The target is a lysozyme inhibitor LprI-like N-terminal domain-containing protein from Burkholderiaceae.

Target sequence: MRKLLTIPMLLACLSAHAKDTHTEPRPYSPQYYACLDKAGPTTFYDQSADSNCDAEEVKFQKKRINAAYGKLVKLWKDNPQTVAQFNVAQKAWVQWRDSTYALLQEAGGTNGQVVYLVSSDFLLRSLVDQANLLETLVASNGGG

Starting minibinder sequence: MKVLVTKLQRLEIYKLAARYGRLPEFKEKLREFLEREGIEVTEEDFEEIVRFLTSPEVFAVPIIAWPEEALDEDGNSINR

Predicted starting complex, target first:
């Protein structure tokens, strides 16, 4: 591996328009990207390897969410109003995620590749964003 | 069809189609992406992909479902 490939992301951002500045940062786990790298490119219509990598990433991100949730409930144990407000918010997030996922499954079109790509992109992104949010709350409340 | 893409490239191609597939600049946007990504494509395969991506089946996907690209009827982003 060339050392140039390990140049800090800050320098890439400052140099403007390095590959990473024009694409979304790599928001998923390192093992997800390793999974995609192992599968490699496939013909445009072949999504078989994609689903395996996505399923494992869903499991990983759900574990992050569940762990952060447990930490927050423990950190706020002496503030039941905060825990109640947190549970309302988390429940609303789950309901929003599941309702949106169901919408994408029904309105994503009649093509299975389209439905899969749209719904999996939404699901993975929503899980990562929630995991990041809850971990940020853990850190800002002294548990991080 | 001999075009090879990663999962993430496939997803980005689909997002391009969702945003530009009804617009005259779609082919240009798609070619720019393919060149940027180093994806080799013949003209036959390019036209086949365009036909697929502009078919009614693909355009049934609701734009508002895309976290970064959800647009209202006027083309303005709904996501914040």
């Amino acid at each position: 591996m060339r050392k140039l490939l390990t140049i800090p992301m800050l320098l890439a951002c400052l140099s403007a328009h390095a590959k990473d500045t024009h694409t979304e940062p790599r928001p998923y786990s390192p093992q997800y990207y390793a999974c995609l790298d192992k599968a490699g490119p496939t013909t445009f219509y072949d999504q078989s390897a994609d689903s395996n990598c996505d399923a494992e990433e869903v499991k990983f991100q759900k574990k992050r969410i569940n762990a952060a949730y447990g930490k927050l409930v423990k950190l706020w144990k002496d503030n039941p109003q905060t825990v109640a407000q947190f549970n309302v918010a988390q429940k609303a997030w789950v309901q929003w995620r599941d309702s949106t996922y169901a919408l994408l499954q029904e309105a994503g079109g009649t093509n299975g590749q389209v439905v899969y790509l749209v719904s999996s992109d939404f699901l993975l992104r929503s899980l990562v964003d929630q995991a990041n949010l809850l971990e940020t709350l853990v850190a800002s409340n002294g548990g991080g | 069809m001999k075009v090879l893409v990663t999962k993430l490239q496939r997803l980005e191609i689909y997002k391009l189609a969702a945003r530009y597939g009804r617009l005259p600049e779609f082919k240009e946007k798609l070619r720019e992406f393919l060149e940027r990504e180093g994806i080799e494509v013949t003209e036959e395969d390019f036209e086949e992909i365009v036909r697929f991506l502009t078919s009614p089946e693909v355009f049934a996907v609701p734009i508002i479902a895309w976290p970064e690209e959800a647009l209202d009827e006027d083309g303005n982003s709904i996501n914040r």

Nothing here has been measured: every structure and every effect on binding is a computed prediction.

## Mutant 1: I49L

Set against the starting design, I49L is predicted to outperform it by a wide margin. In the binder's third helix, isoleucine and leucine both pack against target F44. The binder shifts, however, bringing its K7 against target L117 and its P62 against target G108. The two side chains are isomers, so leucine's different branching probably allows a better fit beside the aromatic ring. This mutant becomes the working design.

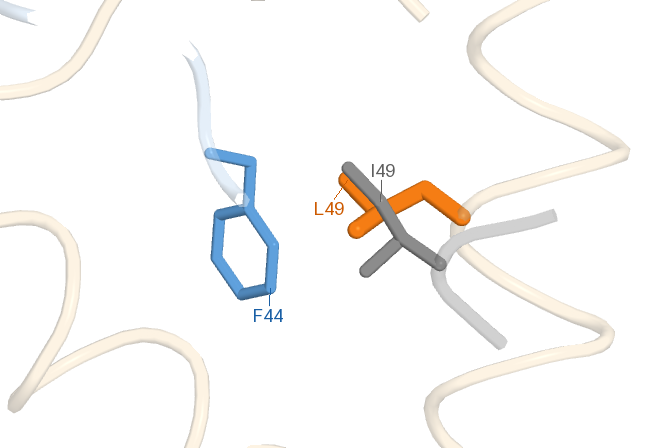
I49L beside target F44, with the old side chain gray, the new one orange and target residues blue. Here and below, any dashes link polar atoms that lie close in one sampled model; a bond that most other predictions lack is treated as absent in the text.

## Mutant 2: V50A and D74N

It seems from the prediction that the V50A/D74N mutant binds more strongly than the working design. Neither position, 50 in the third helix or 74 in a loop, touches the target consistently before or after. The binder moves again: its M1 reaches target F44, its K15 loses a salt bridge to target D121, and its P62 leaves target G108. These contacts do not explain the gain, and neither mutation can be credited alone. Both are kept.

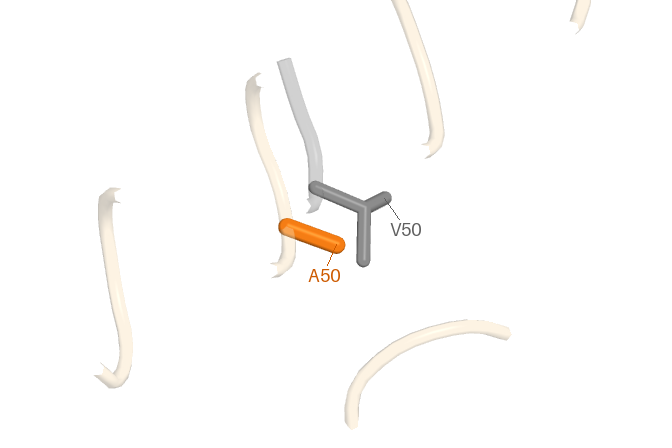
V50A, with no target residue close enough to be drawn.

## Mutant 3: W66S

Predicted binding drops with W66S. From a binder loop, the tryptophan packs against target V118 and D121 and hydrogen bonds to D121, whereas serine makes no lasting contact. As the binder shifts, its K15 regains the salt bridge to D121, but its K7 and A65 leave target L117 and V118. The indole's combination of a broad nonpolar face and a hydrogen bond donor appears to suit this partly greasy, partly acidic patch. W66 stays.

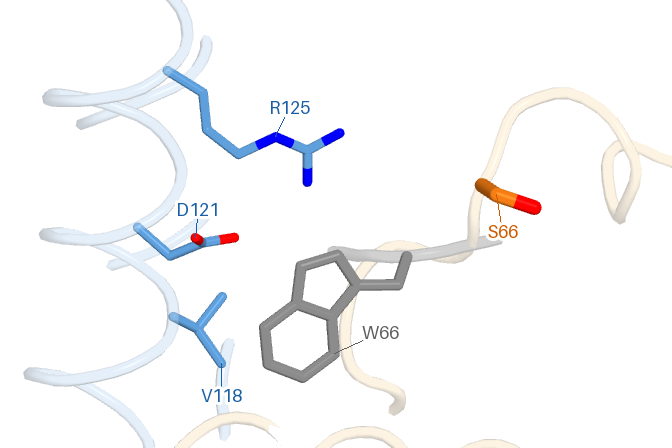
W66S near target V118, D121 and R125.

## Mutant 4: P62I

P62I is computed to outperform the working design. The proline, in the binder's fourth helix, rests on target V114, while isoleucine has no persistent partner. Elsewhere, binder E48 recovers a hydrogen bond to target Y45. Proline lacks the backbone NH used in helical hydrogen bonding, so replacing it may help the helix, though the local contacts offer no explanation. P62I is carried forward.

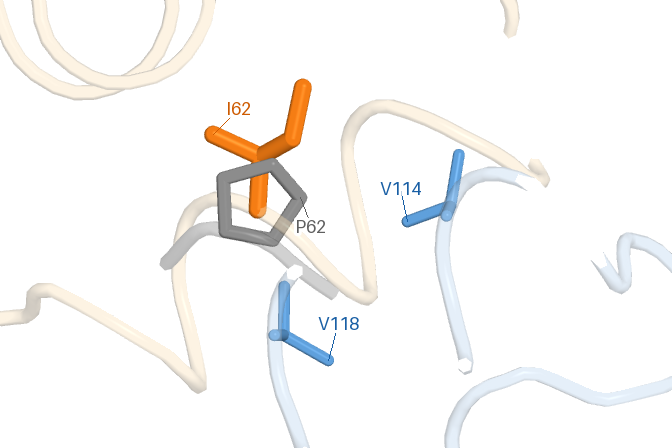
P62I near target V114 and V118.

## Mutant 5: L11F

The L11F mutant is expected to bind less strongly than the working design. Leucine, in the binder's first helix, packs against target L117 and D121, and phenylalanine keeps only D121. A rigid, flat ring may fit this spot less well than a branched aliphatic chain, despite its larger surface. L11 is retained.

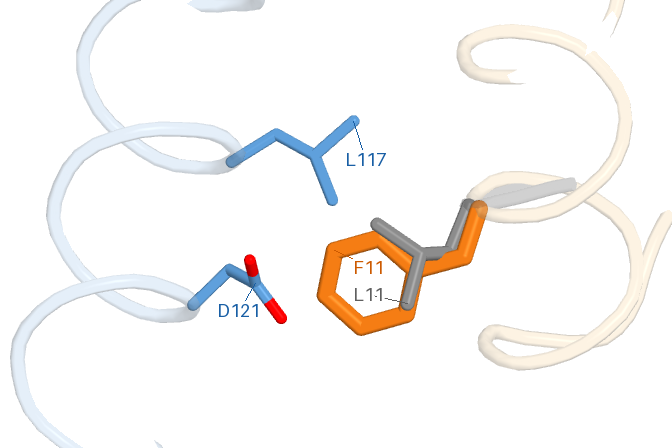
L11F beside target L117 and D121.

## Mutant 6: E68S

Modelled binding stays about level with E68S. Neither glutamate nor serine at this binder loop position holds a contact with the target, so removing the negative charge apparently costs little and gains little. The working design is unchanged.

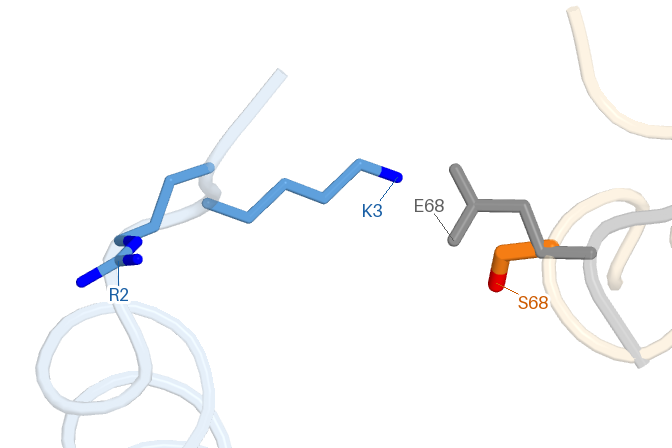
E68S near target R2 and K3.

## Mutant 7: L49Y

L49Y is predicted to fall far short of the working design. Leucine's packing on target F44 disappears, and tyrosine finds no stable replacement. Binder V3 and R10 also lose hydrogen bonds to the F44 backbone, and binder K7 trades its bond to target Y32 for one to S120. New contacts from binder R10 to the target T42 backbone and from binder I64 to target L103 do not compensate. The bulkier, more polar ring probably unsettles the grip on F44. Leucine stays.

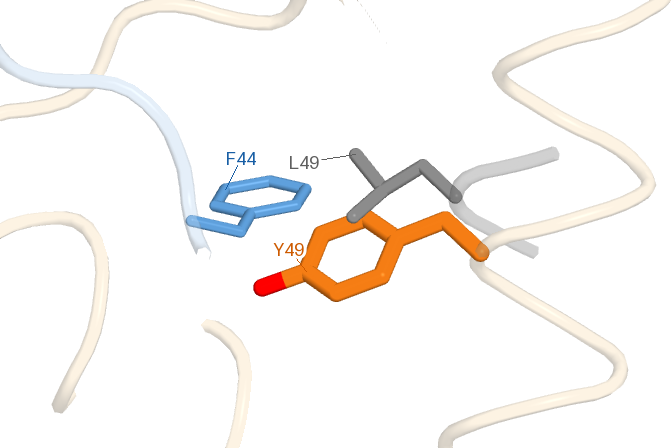
L49Y beside target F44.

## Mutant 8: L8I

The L8I mutant appears, in the model, to bind about as strongly as the working design. In the binder's first helix, leucine lies against target Y33 and L36, while isoleucine touches only L36. The Y33 contact thus seems dispensable, at least with a similar nonpolar side chain in place. The mutation is not adopted.

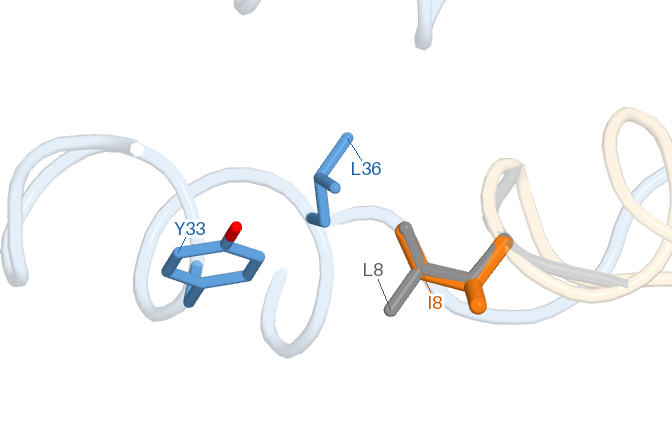
L8I beside target Y33 and L36.

## Mutant 9: I64V

With I64V, computed binding is essentially unchanged. The isoleucine, in the binder's fourth helix, only grazes target L104 and A107, and the shorter valine falls out of regular contact. Such marginal packing probably contributes little. I64 remains.

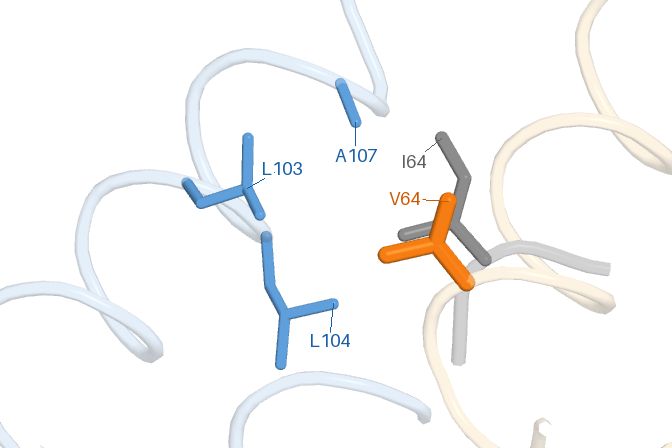
I64V near target L103, L104 and A107.

## Mutant 10: V3T

V3T roughly matches the working design in predicted binding. This residue, in the binder's N-terminal loop, forms a backbone-to-backbone hydrogen bond with target F44 as either valine or threonine. Because the bond uses the main chain, a more polar side chain of similar shape can preserve it. The working design keeps V3.

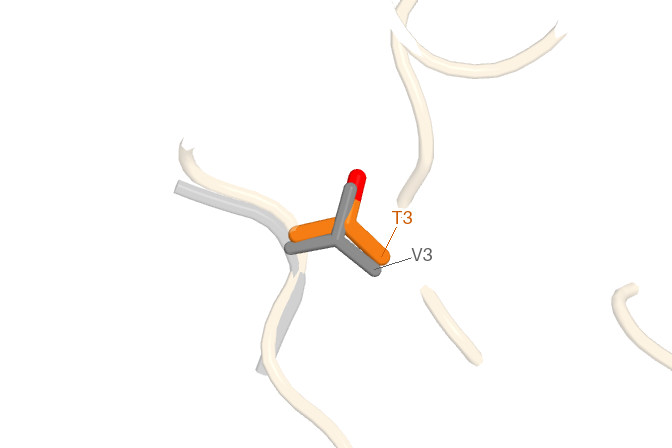
V3T, with no target residue near enough to appear.

## Mutant 11: L11A

The prediction suggests that the L11A mutant binds less strongly than the working design. Where leucine packs on target L117 and D121, alanine merely brushes D121, and binder W66 loses its hydrogen bond to that aspartate. Binder V58 gains target N111, and binder I64 and A65 gain target L104, without making up the loss. Taken with L11F, this suggests that the position needs the right shape as well as enough bulk. L11A is discarded.

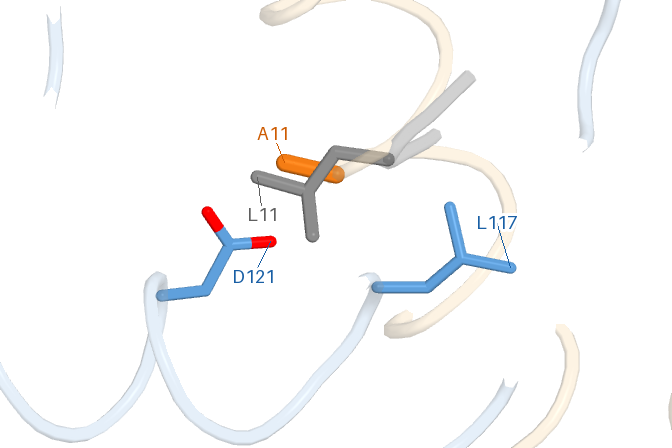
L11A beside target L117 and D121.

## Mutant 12: L11E

Predicted binding drops sharply with L11E. Glutamate gives up leucine's packing on target L117 and D121 and places a negative charge close to that of D121. Binder R10 also leaves target Q47, while binder I64 reaches target L104. Repulsion added to lost packing would explain why this mutant fares worse than either L11F or L11A. Leucine is kept.

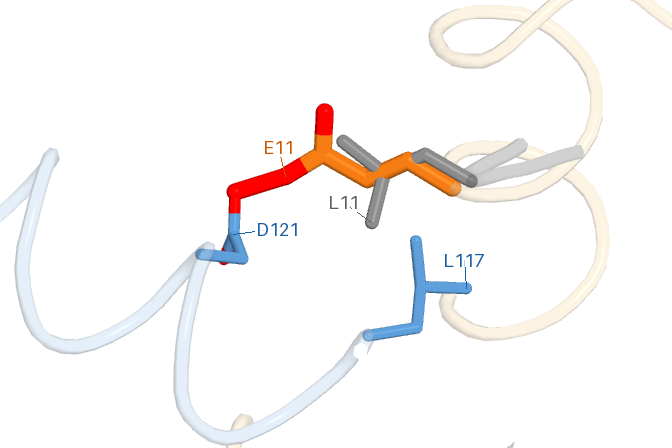
L11E beside target L117 and D121.

## Mutant 13: E68R

E68R is modelled as performing on a par with the working design. Unlike the unengaged glutamate, arginine reaches from the binder loop to form a salt bridge with target D20 and pack on H22. An exposed ion pair competes with water and restricts a flexible side chain, which may be why the added contacts bring no clear benefit. E68 stays.

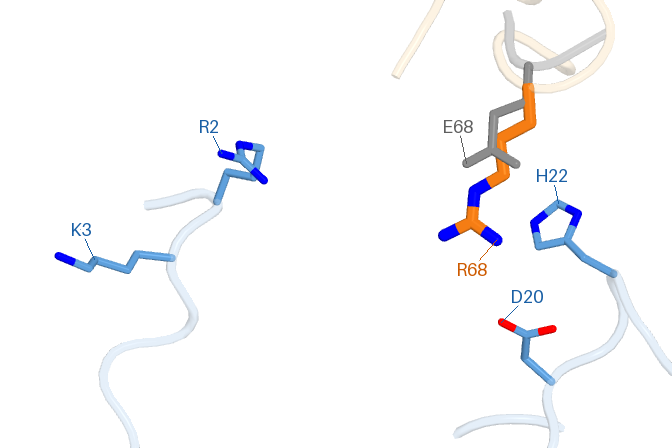
E68R near target R2, K3, D20 and H22.

## Mutant 14: L4Q

It seems that the L4Q mutant binds about as strongly as the working design, by prediction. In the binder's N-terminal loop, glutamine lies against target T42 and T43 just as leucine does. These small polar neighbors apparently do not demand a hydrophobic partner. The mutation is not carried forward.

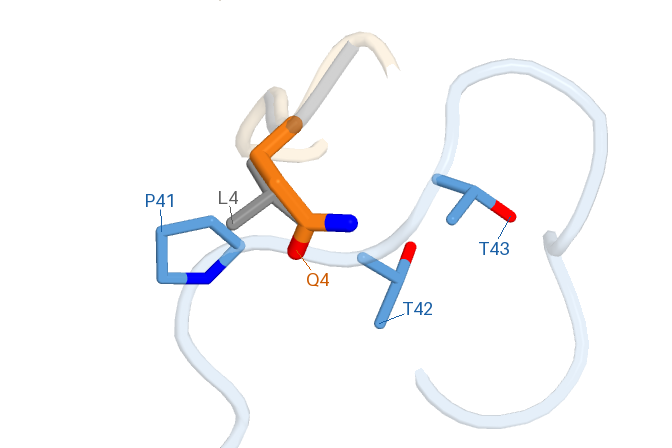
L4Q beside target P41, T42 and T43.

## Mutant 15: L4K and I78K

Computed binding holds roughly steady with L4K and I78K together. Lysine at position 4 preserves the packing on target T42 and T43, presumably through its methylene groups, and binder loop position 78 stays clear of the target with either residue. A close approach between like charges, binder E12 and target E24, disappears without evident reward. The pair agrees with L4Q in suggesting that position 4 is tolerant. Neither mutation is kept.

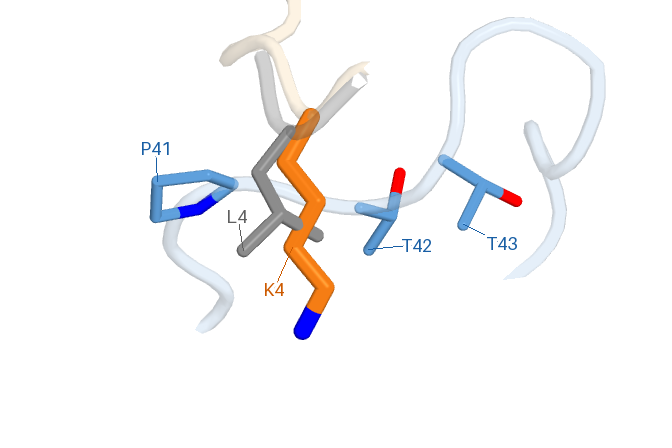
L4K beside target P41, T42 and T43.

## Mutant 16: V5A and L53E

The pair V5A and L53E is predicted to underperform the working design badly. In the binder's N-terminal loop, alanine keeps valine's backbone hydrogen bond to target T42 but loses its packing on F44. In the third helix, glutamate skims F44 as leucine did, now carrying a charge.

Binder Y14 also leaves F44, and binder R10 loses target Q47 and its bond to the T43 backbone. New contacts from binder V3, K7 and I64 to target F44, S120 and L103, respectively, do not offset this. Both mutations make the surroundings of F44 less hydrophobic, a plausible cause, but their effects cannot be separated. Both are dropped.

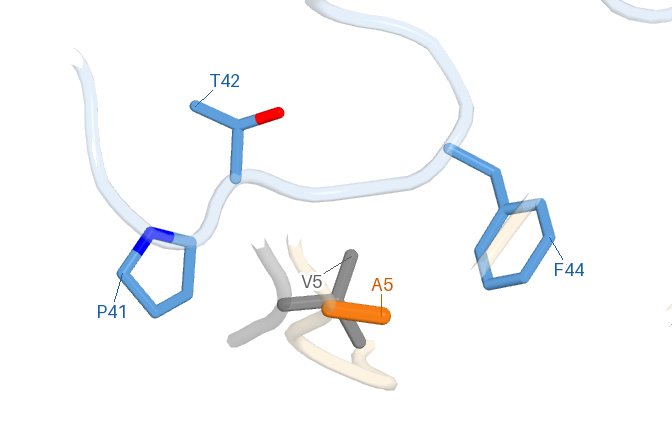
V5A beside target P41, T42 and F44.

## Mutant 17: V61A

The V61A mutant is expected to bind more strongly than the working design. Valine, in the binder's fourth helix, touches target A107, G108, V114 and V118, whereas alanine touches only G108. Binder E57, however, now packs on target G109 and hydrogen bonds to both the backbone and side chain of T110. The smaller residue, which also favors helices, may let this helix settle against the target's glycine-rich turn. V61A is kept.

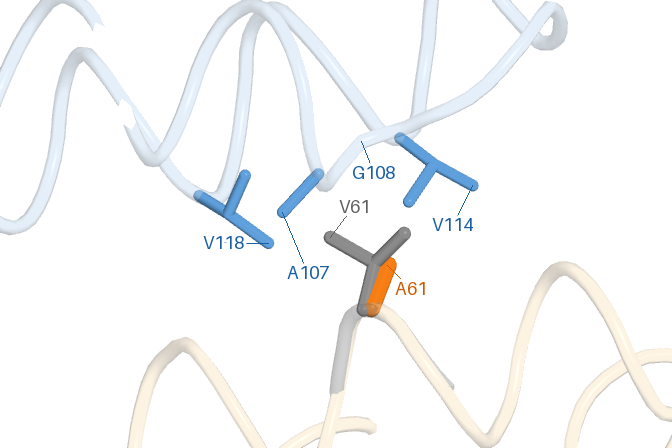
V61A beside target A107, G108, V114 and V118.

## What the target favors

The best design carries I49L, V50A, V61A, P62I and D74N. Its interface is modelled with confidence, and its predicted binding is far better than that of the starting design.

Final sequence: MKVLVTKLQRLEIYKLAARYGRLPEFKEKLREFLEREGIEVTEEDFEELARFLTSPEVFAAIIIAWPEEALDENGNSINR

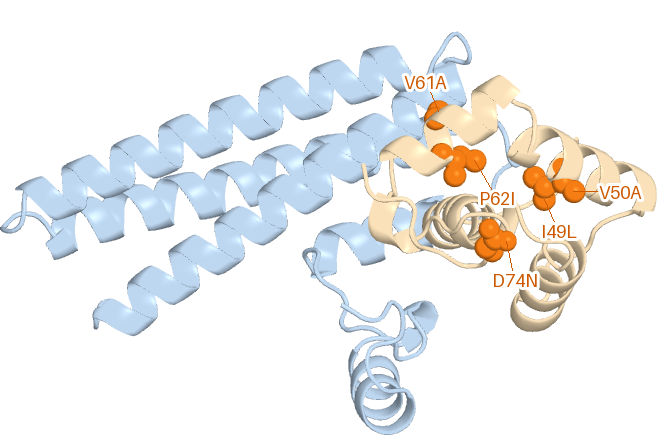
The final complex, with the target pale blue, the binder pale orange and side chains that differ from the start as orange spheres.

The predictions favor a close-fitting nonpolar enclosure for target F44, supplied by binder V5, I13, Y14, L49 and F52. At position 49, leucine does much better than isoleucine or tyrosine. Alongside, binder residues 3 and 5 bond through their backbones to target F44 and T42, while binder K7 and R10 form salt bridges with target D54 and D50. These two basic residues were never mutated, so their importance is inferred from structure alone.

Around target L117, V118 and D121, the favored partners are leucine at binder position 11 and tryptophan at 66. In the fourth helix, the predictions prefer a small alanine at 61, facing target G108, and isoleucine over proline at 62. Binder positions 3, 4, 8, 64 and 68 tolerate the changes tried, and even a new salt bridge from 68 adds no clear advantage.

The changes to avoid, on these predictions, are shrinking W66, giving position 11 a ring or a very short side chain, and above all placing a negative charge beside target D121 or disturbing the nonpolar fit around target F44.